Engineer: This site on a universal stress protein from Bacillota mixes aromatic and aliphatic side chains with charged groups and exposed loop backbone. How does a small helical binder cover the greasy parts while satisfying the polar ones?

The target sequence: MKKVLLPIDGTRRSLQTVDWLKDNYKPDEVEITMFMVTDSVGEMELKAKYTSAQEYMMSVMKHSSDDELVDLGYKVDYETAYGNPGEEIVKYAKKEKFDAIIMTKSTKDGWFSTIGSVTTYCVKYADTVVMIIPEKHS

The starting design, a 74-residue minibinder: MSKRERRNERIKNRYLDRLDALQERLKKLAKKYDKSKSEKEREKLQEQIAEVIDQIDNTFIALKAFRRAVRAAQ

The two are predicted to dock like this:
């Protein structure tokens, strides 16, 4: 059983990693940890349906799993951190001994289909296998 | 890809485009909040952030409903 880390940012890119995982691993082949990092709103009291950045991040990760992962039998854990996304991802993957980090090539859609700064950081500094999946362009 | 599959992909991409835009707006608002020295301005920014978060949540809910409808039609 592989232990995989899925960085989540609530954009199409993190939804693409979830879809890719469903197409490439059966529920009995992986343990999934969804991991969301924020560097800005972590200490702000939110005046919405969510009262903290952690609550908001949990909601985004649960939306990104589409409840479907758990219904299909995947083991899914949710974790959050505050700080620089690339640094926190690499640190967490090493600390918890993940087999792989699964992420898309870019964190930005549009006219620059370039490797994103978070992805670049993980490729450069992770001791963990980094699986880079292709983006689907519209 | 069939005509129906192309139409469904376009609709899905509209939801994804909205999520991308809302997440970018949230990031910009949060940055302004962190740099603000005015409690009055911070309070206004908190209200704007709350609205964007509600819009993100509603967009996820709509996308989920759409994806479930597409699966049920298959």
């Amino acid at each position: 059983m592989k232990k995989v880390l899925l960085p989540i940012d609530g954009t199409r890119r993190s939804l693409q990693t979830v879809d890719w995982l469903k197409d490439n691993y059966k529920p009995d082949e992986v343990e999934i940890t969804m991991f969301m990092v924020t560097d800005s709103v972590g200490e702000m009291e939110l005046k919405a349906k969510y009262t903290s950045a952690q609550e908001y991040m949990m909601s985004v990760m649960k939306h990104s799993s589409d409840d479907e992962l758990v219904d299909l039998g995947y083991k899914v854990d949710y974790e959050t951190a505050y700080g620089n996304p690339g640094e926190e991802i690499v640190k967490y993957a090493k600390k918890e001994k993940f087999d792989a980090i699964i992420m898309t090539k870019s964190t930005k859609d549009g006219w620059f289909s370039t490797i994103g700064s978070v992805t670049t950081y993980c490729v450069k500094y992770a001791d963990t296998v980094v699986m880079i999946i292709p983006e689907k362009h519209s | 890809m069939s005509k129906r599959e192309r139409r469904n992909e376009r609709i899905k991409n509209r939801y994804l485009d909205r999520l991308d835009a809302l997440q970018e707006r949230l990031k910009k608002l949060a940055k302004k909040y962190d740099k603000s020295k005015s409690e009055k301005e911070r309070e206004k920014l908190q209200e704007q952030i709350a609205e964007v978060i509600d819009q993100i949540d509603n967009t996820f809910i709509a996308l989920k409903a759409f994806r479930r409808a597409v699966r049920a039609a298959q």

Analyst: It lays two helices across the site. The first runs past the target's R12, G10 and V41, while the second meets its M44, Y50, Y56 and H63. All structures here are models, so every effect on binding is computed rather than measured.

Engineer: What does I53M do? The binder's I53 rests against the target's L46, Y50 and Y56.

Analyst: It is predicted to bind worse. Methionine reaches the same residues, but the binder's I56 loses contact with the target's Y56. In this setting, the longer side chain may disturb the packing next door. The starting design remains the current lead.

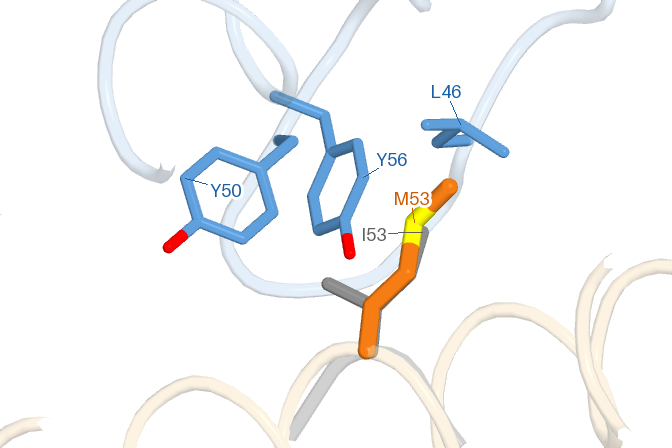
The I53M edit beside the target's L46, Y50 and Y56, with the old side chain gray, the new one orange and target residues blue. The close-ups each come from a single predicted structure, whose polar contacts are dashed; some don't hold up in repeat predictions, and the text doesn't count them.

Engineer: How about I53L/F60R? Besides changing position 53, it replaces the binder's F60, which lies against the target's G10, L15, V60 and H63.

Analyst: That is a large predicted loss, and the binder has no reliable placement. Putting a charge on that mostly nonpolar surface is probably costly, though the leucine could also contribute.

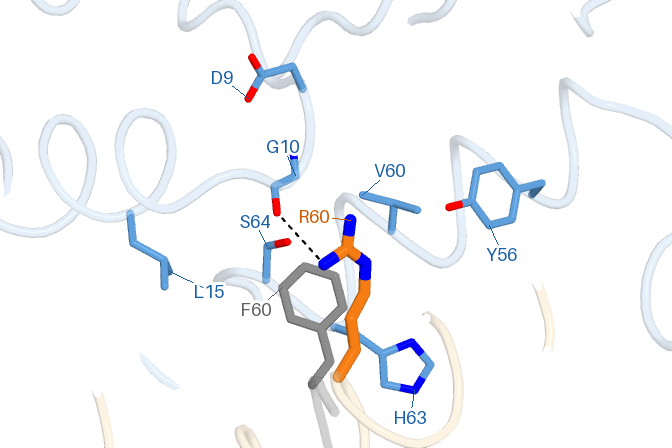
F60R with the target's G10, L15, V60 and H63.

Engineer: The binder's D57 forms a salt bridge with the target's K49 and hydrogen bonds with its Y50 and H63. What happens with D57E?

Analyst: The variant is predicted to bind far more weakly, and its position on the target is uncertain. The charge is unchanged, so geometry is the likely issue: an extra methylene may carry the carboxylate past the spot where those partners converge.

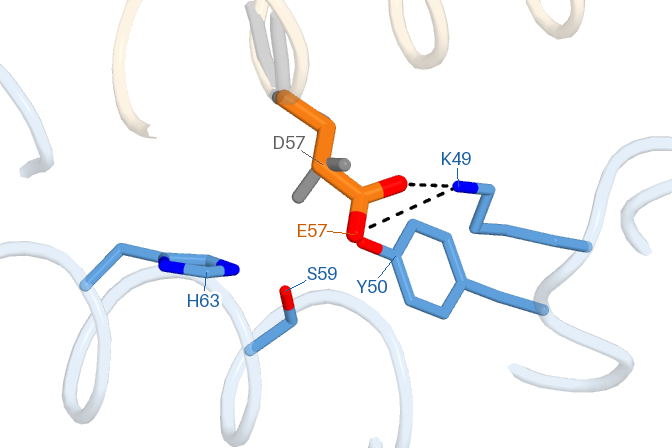
D57E among the target's K49, Y50, S59 and H63.

Engineer: And R68S, where the binder's arginine only grazes the target's D67?

Analyst: Predicted binding is essentially unchanged. Serine makes no lasting contact, and the binder's A50 picks up the target's K47. The arginine seems to contribute little here, but the current lead stays as it is.

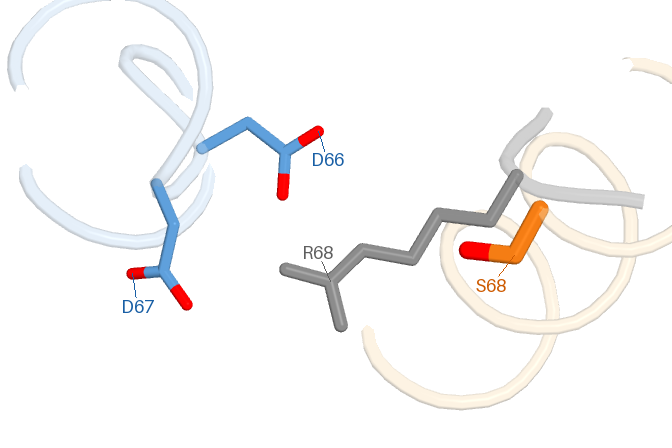
R68S near the target's D66 and D67.

Engineer: Suppose I53M/D57H changes both the binder's contact with the target's L46 and tyrosines and its link to the target's K49, Y50 and H63.

Analyst: The modelled interface deteriorates sharply, leaving no trustworthy arrangement. This is a bigger loss than I53M alone, which implicates the histidine. Its ring is bulkier than aspartate and offers no negative charge to the target's lysine.

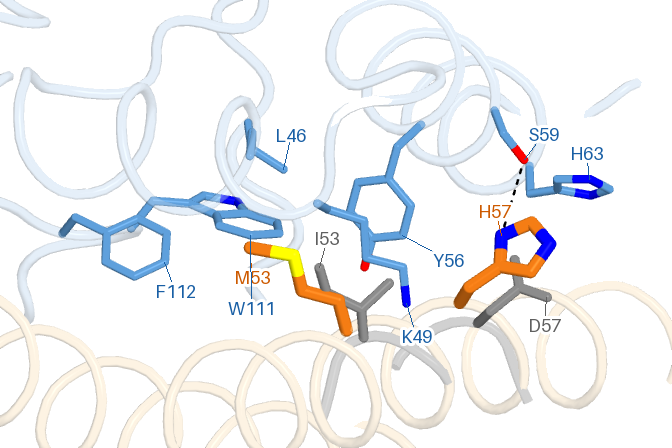
I53M/D57H with the target's L46, K49, Y56 and H63.

Engineer: What about D20Q/Y33L? The binder's D20 holds the target's R12 by both side chain and backbone, and its Y33 covers the target's M44.

Analyst: The pair is predicted to weaken binding greatly, and the binder's placement becomes doubtful. Glutamine cannot form a salt bridge, and leucine has less reach than tyrosine. Either change could be responsible.

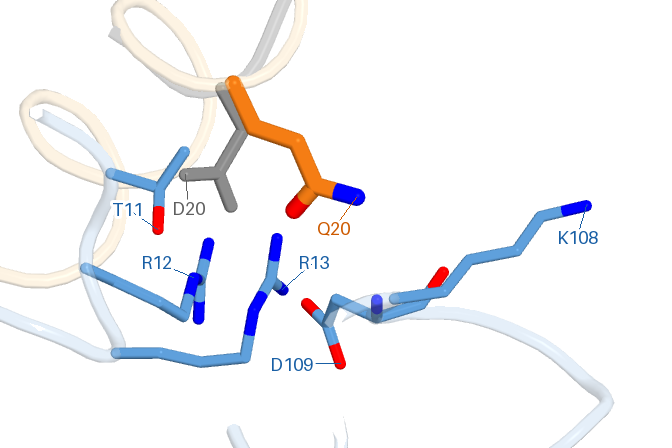
D20Q near the target's T11 and R12, with the variant laid over the earlier design's pose.

Engineer: Consider A30G/I53M. The binder's A30 touches the target's V41, and I53 sits against the target's L46, Y50 and Y56.

Analyst: This one is predicted to bind better and becomes the current lead. G30 just brushes the target's S40 and V41, M53 keeps the isoleucine's partners, and the binder's I56 stays on the target's Y56.

Since I53M alone was a predicted loss, glycine makes the difference in this pairing. Removing a methyl may let the helices settle in a way that accommodates methionine, although glycine usually costs helix stability. No variant shows what A30G does alone.

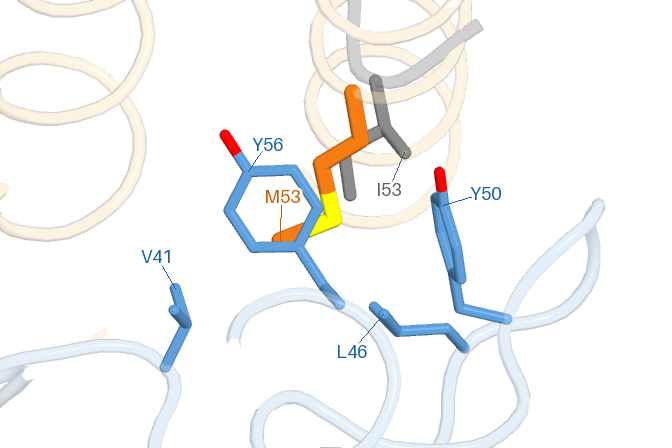
I53M with the target's V41, L46, Y50 and Y56.

Engineer: With those edits carried forward, how does Q46I/I49V fare? Both binder residues contact the target's M44, and Q46 also hydrogen bonds to the backbone of the target's E45.

Analyst: It is predicted to bind much worse, with no dependable docking. Isoleucine cannot make that hydrogen bond, and valine shortens the reach toward the methionine, so the hold on this loop probably loosens.

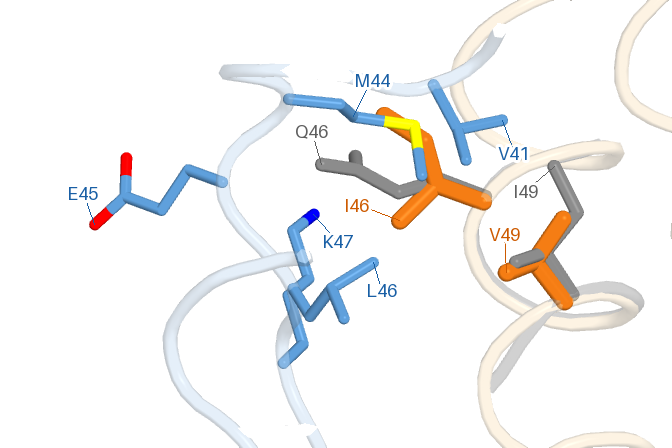
Q46I/I49V by the target's M44 and E45, with the variant superimposed on the earlier design's pose.

Engineer: In L26M/K64S, the binder's L26 starts against the target's Y56, and its K64 pairs with the target's D67. What follows?

Analyst: A large predicted loss, with the binder's location unresolved. Serine gives up the charge pairing, while methionine may fit the tyrosine less snugly. Their effects cannot be separated.

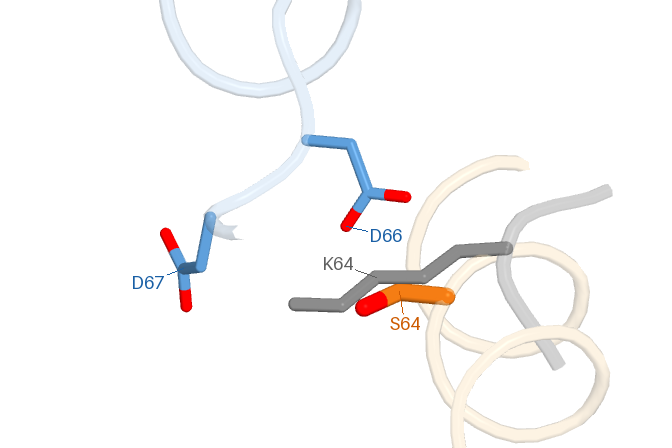
K64S near the target's D66 and D67.

Engineer: What of L19A? The binder's L19 only skims the target's G10 and L15.

Analyst: Binding is predicted to be far weaker, and no convincing complex emerges. Such light contacts don't explain that. The leucine may support the binder's own helix packing or brace neighbours that do meet the target.

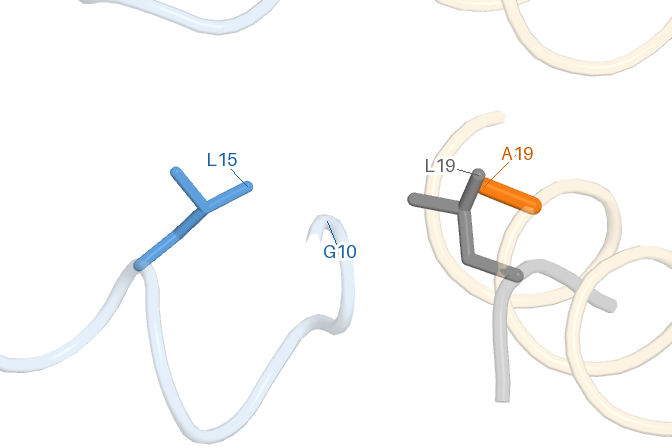
L19A beside the target's G10 and L15.

Engineer: Then take L16A/D17A. The binder's L16 leans on the target's R12, and its D17 forms a salt bridge with that same arginine.

Analyst: The modelled interface deteriorates severely, and the binding position is no longer well defined. Arginine offers both a hydrocarbon stem and a charged tip. These edits remove a partner for each, which plausibly explains the result.

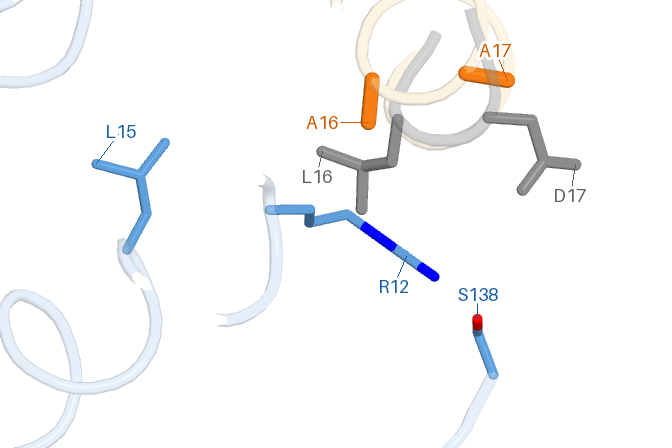
L16A/D17A with the target's R12, L15 and S138.

Engineer: How does I49V/D57L compare? The binder's I49 touches the target's M44, and in the current lead D57 bonds with the target's K49, Y50, S59 and H63.

Analyst: It is predicted to bind far more weakly. V49 has no stable contact, and L57 lies against the target's Y50, S59 and H63 without bonding to them. Some packing appears nearby, but the binder's D20 loses its hydrogen bond to the target's R12 backbone, and its Q23 loses the one to the target's Y56. The added packing apparently cannot make up for what goes.

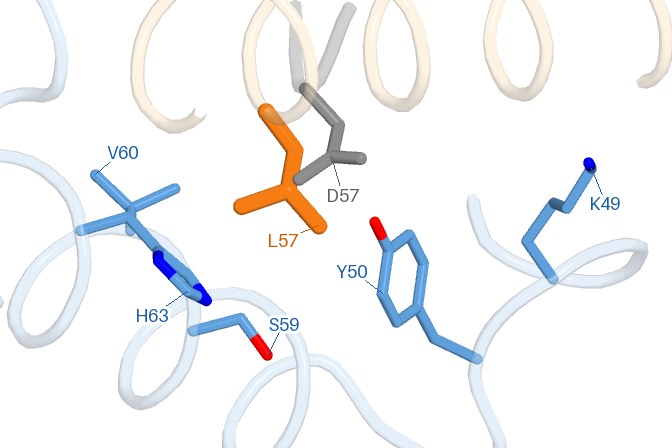
D57L among the target's K49, Y50, S59 and H63.

Engineer: The binder's A50 now makes only glancing contact with the target's A48. What does A50F do?

Analyst: It is predicted to weaken binding. The ring reaches the target's L46, K47 and A48, but the binder's I56 leaves the target's Y56, and its D57 loses the hydrogen bond to the target's S59. The bulk may wedge the second helix away from better contacts.

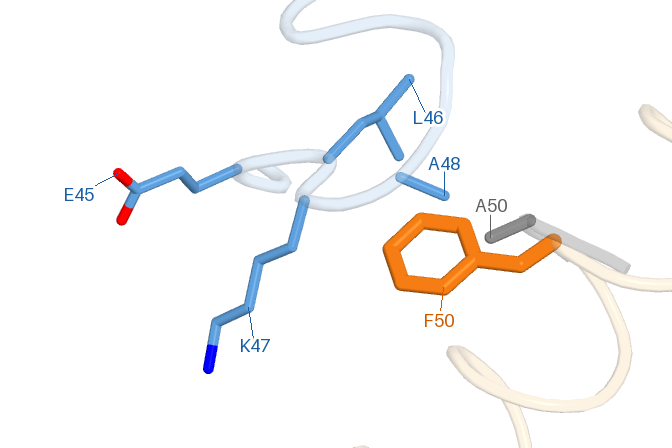
A50F beside the target's L46, K47 and A48.

Engineer: And K31H/R71K? The binder's K31 hardly meets the target's S40, while its R71 forms a salt bridge with the target's E68.

Analyst: The modelled interface improves, making this the current lead. H31 rests against the target's D39 and hydrogen bonds to it, while K71 has no persistent partner. The binder's Q23 regains a hydrogen bond to the target's G10 backbone, though its D57 loses some packing with the target's K49 and the bond to S59. The new grip on the loop is a plausible cause, but neither edit appears alone.

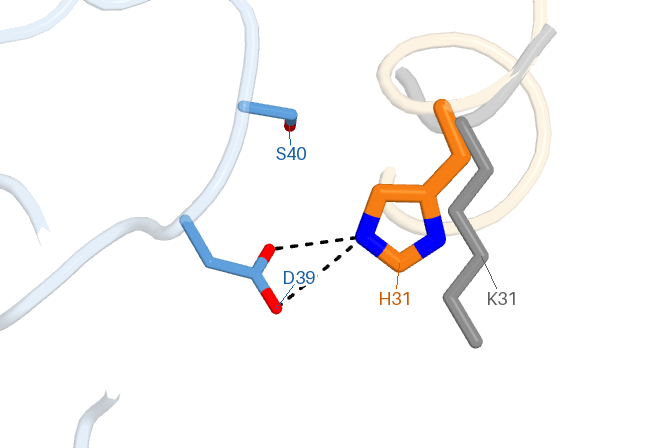
K31H with the target's D39 and S40.

Engineer: From that design, what does D20A/I56V give? The binder's D20 grips the target's R12, and its I56 contacts the target's Y56.

Analyst: A steep predicted loss, with no credible bound arrangement. Alanine removes both the charge and the backbone hydrogen bond, and valine trims the contact with tyrosine. Both variants that replace D20 fare badly, which suggests it matters, although each carries another edit.

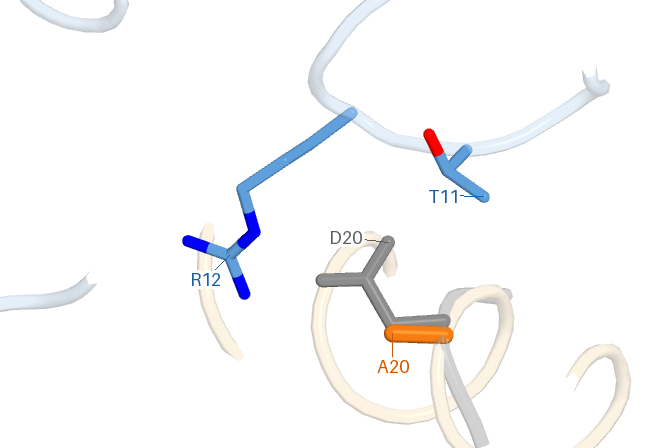
D20A near the target's T11 and R12, with the variant overlaid on the earlier design's pose.

Engineer: What about L19M/D57S? The binder's L19 lightly touches the target's G10 and L15, and its D57 bonds with the target's K49, Y50 and H63.

Analyst: The variant is predicted to bind much worse. M19 only grazes the target's G10, and the binder's Q23 loses its hydrogen bond to that backbone. S57 hydrogen bonds to the target's K49 but drops Y50 and H63. A small neutral hydroxyl seems unable to stand in for the carboxylate, though the methionine may share the blame.

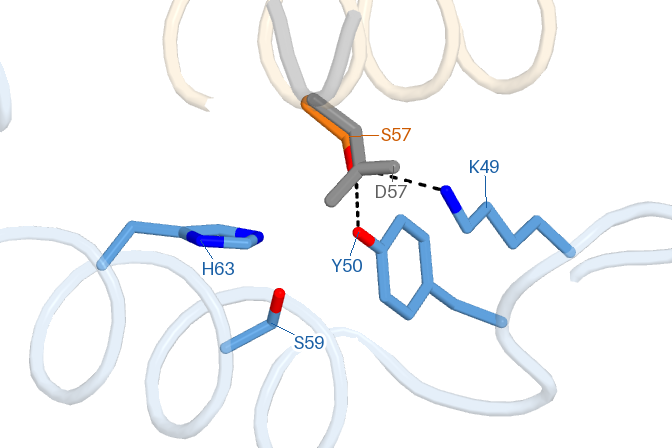
D57S among the target's K49, Y50, S59 and H63.

Engineer: Take A50L/D57I, changing the binder's alanine near the target's A48 along with that same aspartate.

Analyst: It is predicted to bind worse, though less drastically than the other variants at position 57. L50 meets the target's L46, and I57 lies against the target's Y56, S59 and V60. The binder's F60 and I61 also gain contact with the target's S64 and H63, respectively. That packing may partly offset the missing polar bonds.

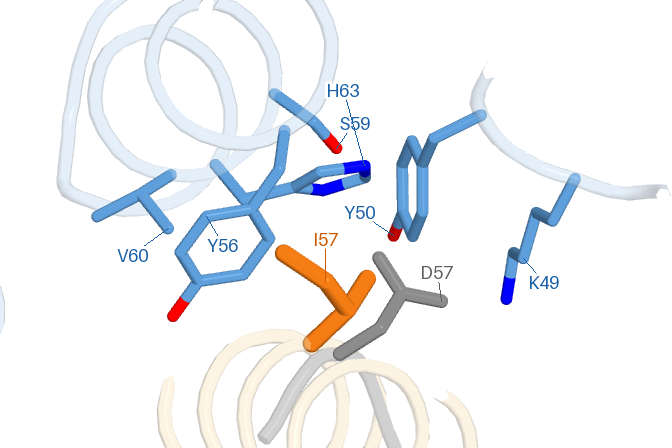
D57I with the target's K49, Y50, Y56, S59, V60 and H63.

Engineer: The binder's K27 has no regular partner on the target. What does K27H do?

Analyst: It is predicted to strengthen binding and becomes the current lead. H27 merely brushes the target's D39, while the binder's H31 loses its packing there but keeps the hydrogen bond. Farther off, the binder's N13 gains a hydrogen bond to the target's R12, and its R67 gains a salt bridge to the target's E68. The binder's K64 still touches the target's D67 but loses their salt bridge. The histidine's own contact hardly explains the gain, which may reflect a small shift of the whole binder.

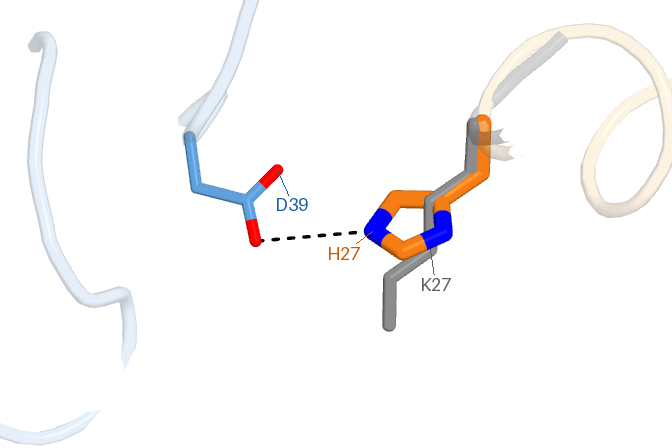
K27H near the target's D39.

Engineer: Which design comes out best overall?

Analyst: The one carrying K27H/A30G/K31H/I53M/R71K. It is predicted to bind far more tightly than the start, and its interface is modelled with confidence.

Its sequence: MSKRERRNERIKNRYLDRLDALQERLHKLGHKYDKSKSEKEREKLQEQIAEVMDQIDNTFIALKAFRRAVKAAQ

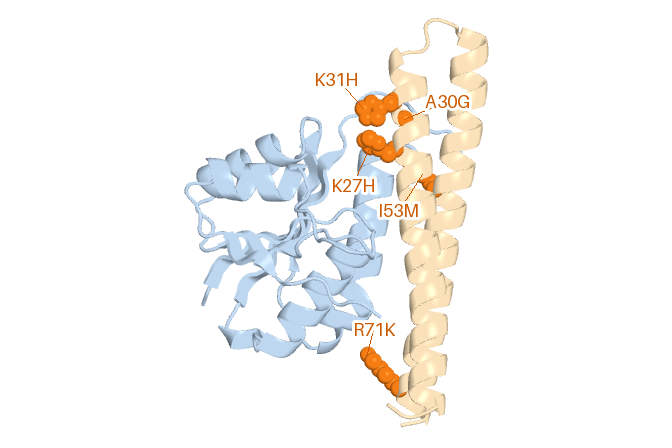
The final complex, with the target pale blue, the binder pale orange and side chains that differ from the start as orange spheres.

Engineer: So what does this target want from a binder?

Analyst: The predictions favor a nonpolar centre with precisely placed polar partners. The binder's L26, M53 and I56 gather around the target's Y56, its F60 covers the target's G10, L15, V60 and H63, and its Y33 and I49 cover the target's M44. Methionine at 53 is favored only alongside glycine at 30.

The clearest polar preference is aspartate at binder position 57, facing the target's K49, Y50 and H63, where even glutamate is a large predicted loss. The binder's L16, D17 and D20 suit the stem and charge of the target's R12, and its Q23 and Q46 bond to loop backbone, though these positions are less cleanly tested. Histidines at binder positions 27 and 31 are favored near the target's D39, and basic residues at 64 and 67 face the target's acidic D67, D19 and E68.

The predictions argue against bulk at binder position 50, shrinking L19 despite its sparse contacts, and trading the polar bonds at 57 for hydrophobic packing. A charge at 60 also looks risky, though it appears only alongside another edit.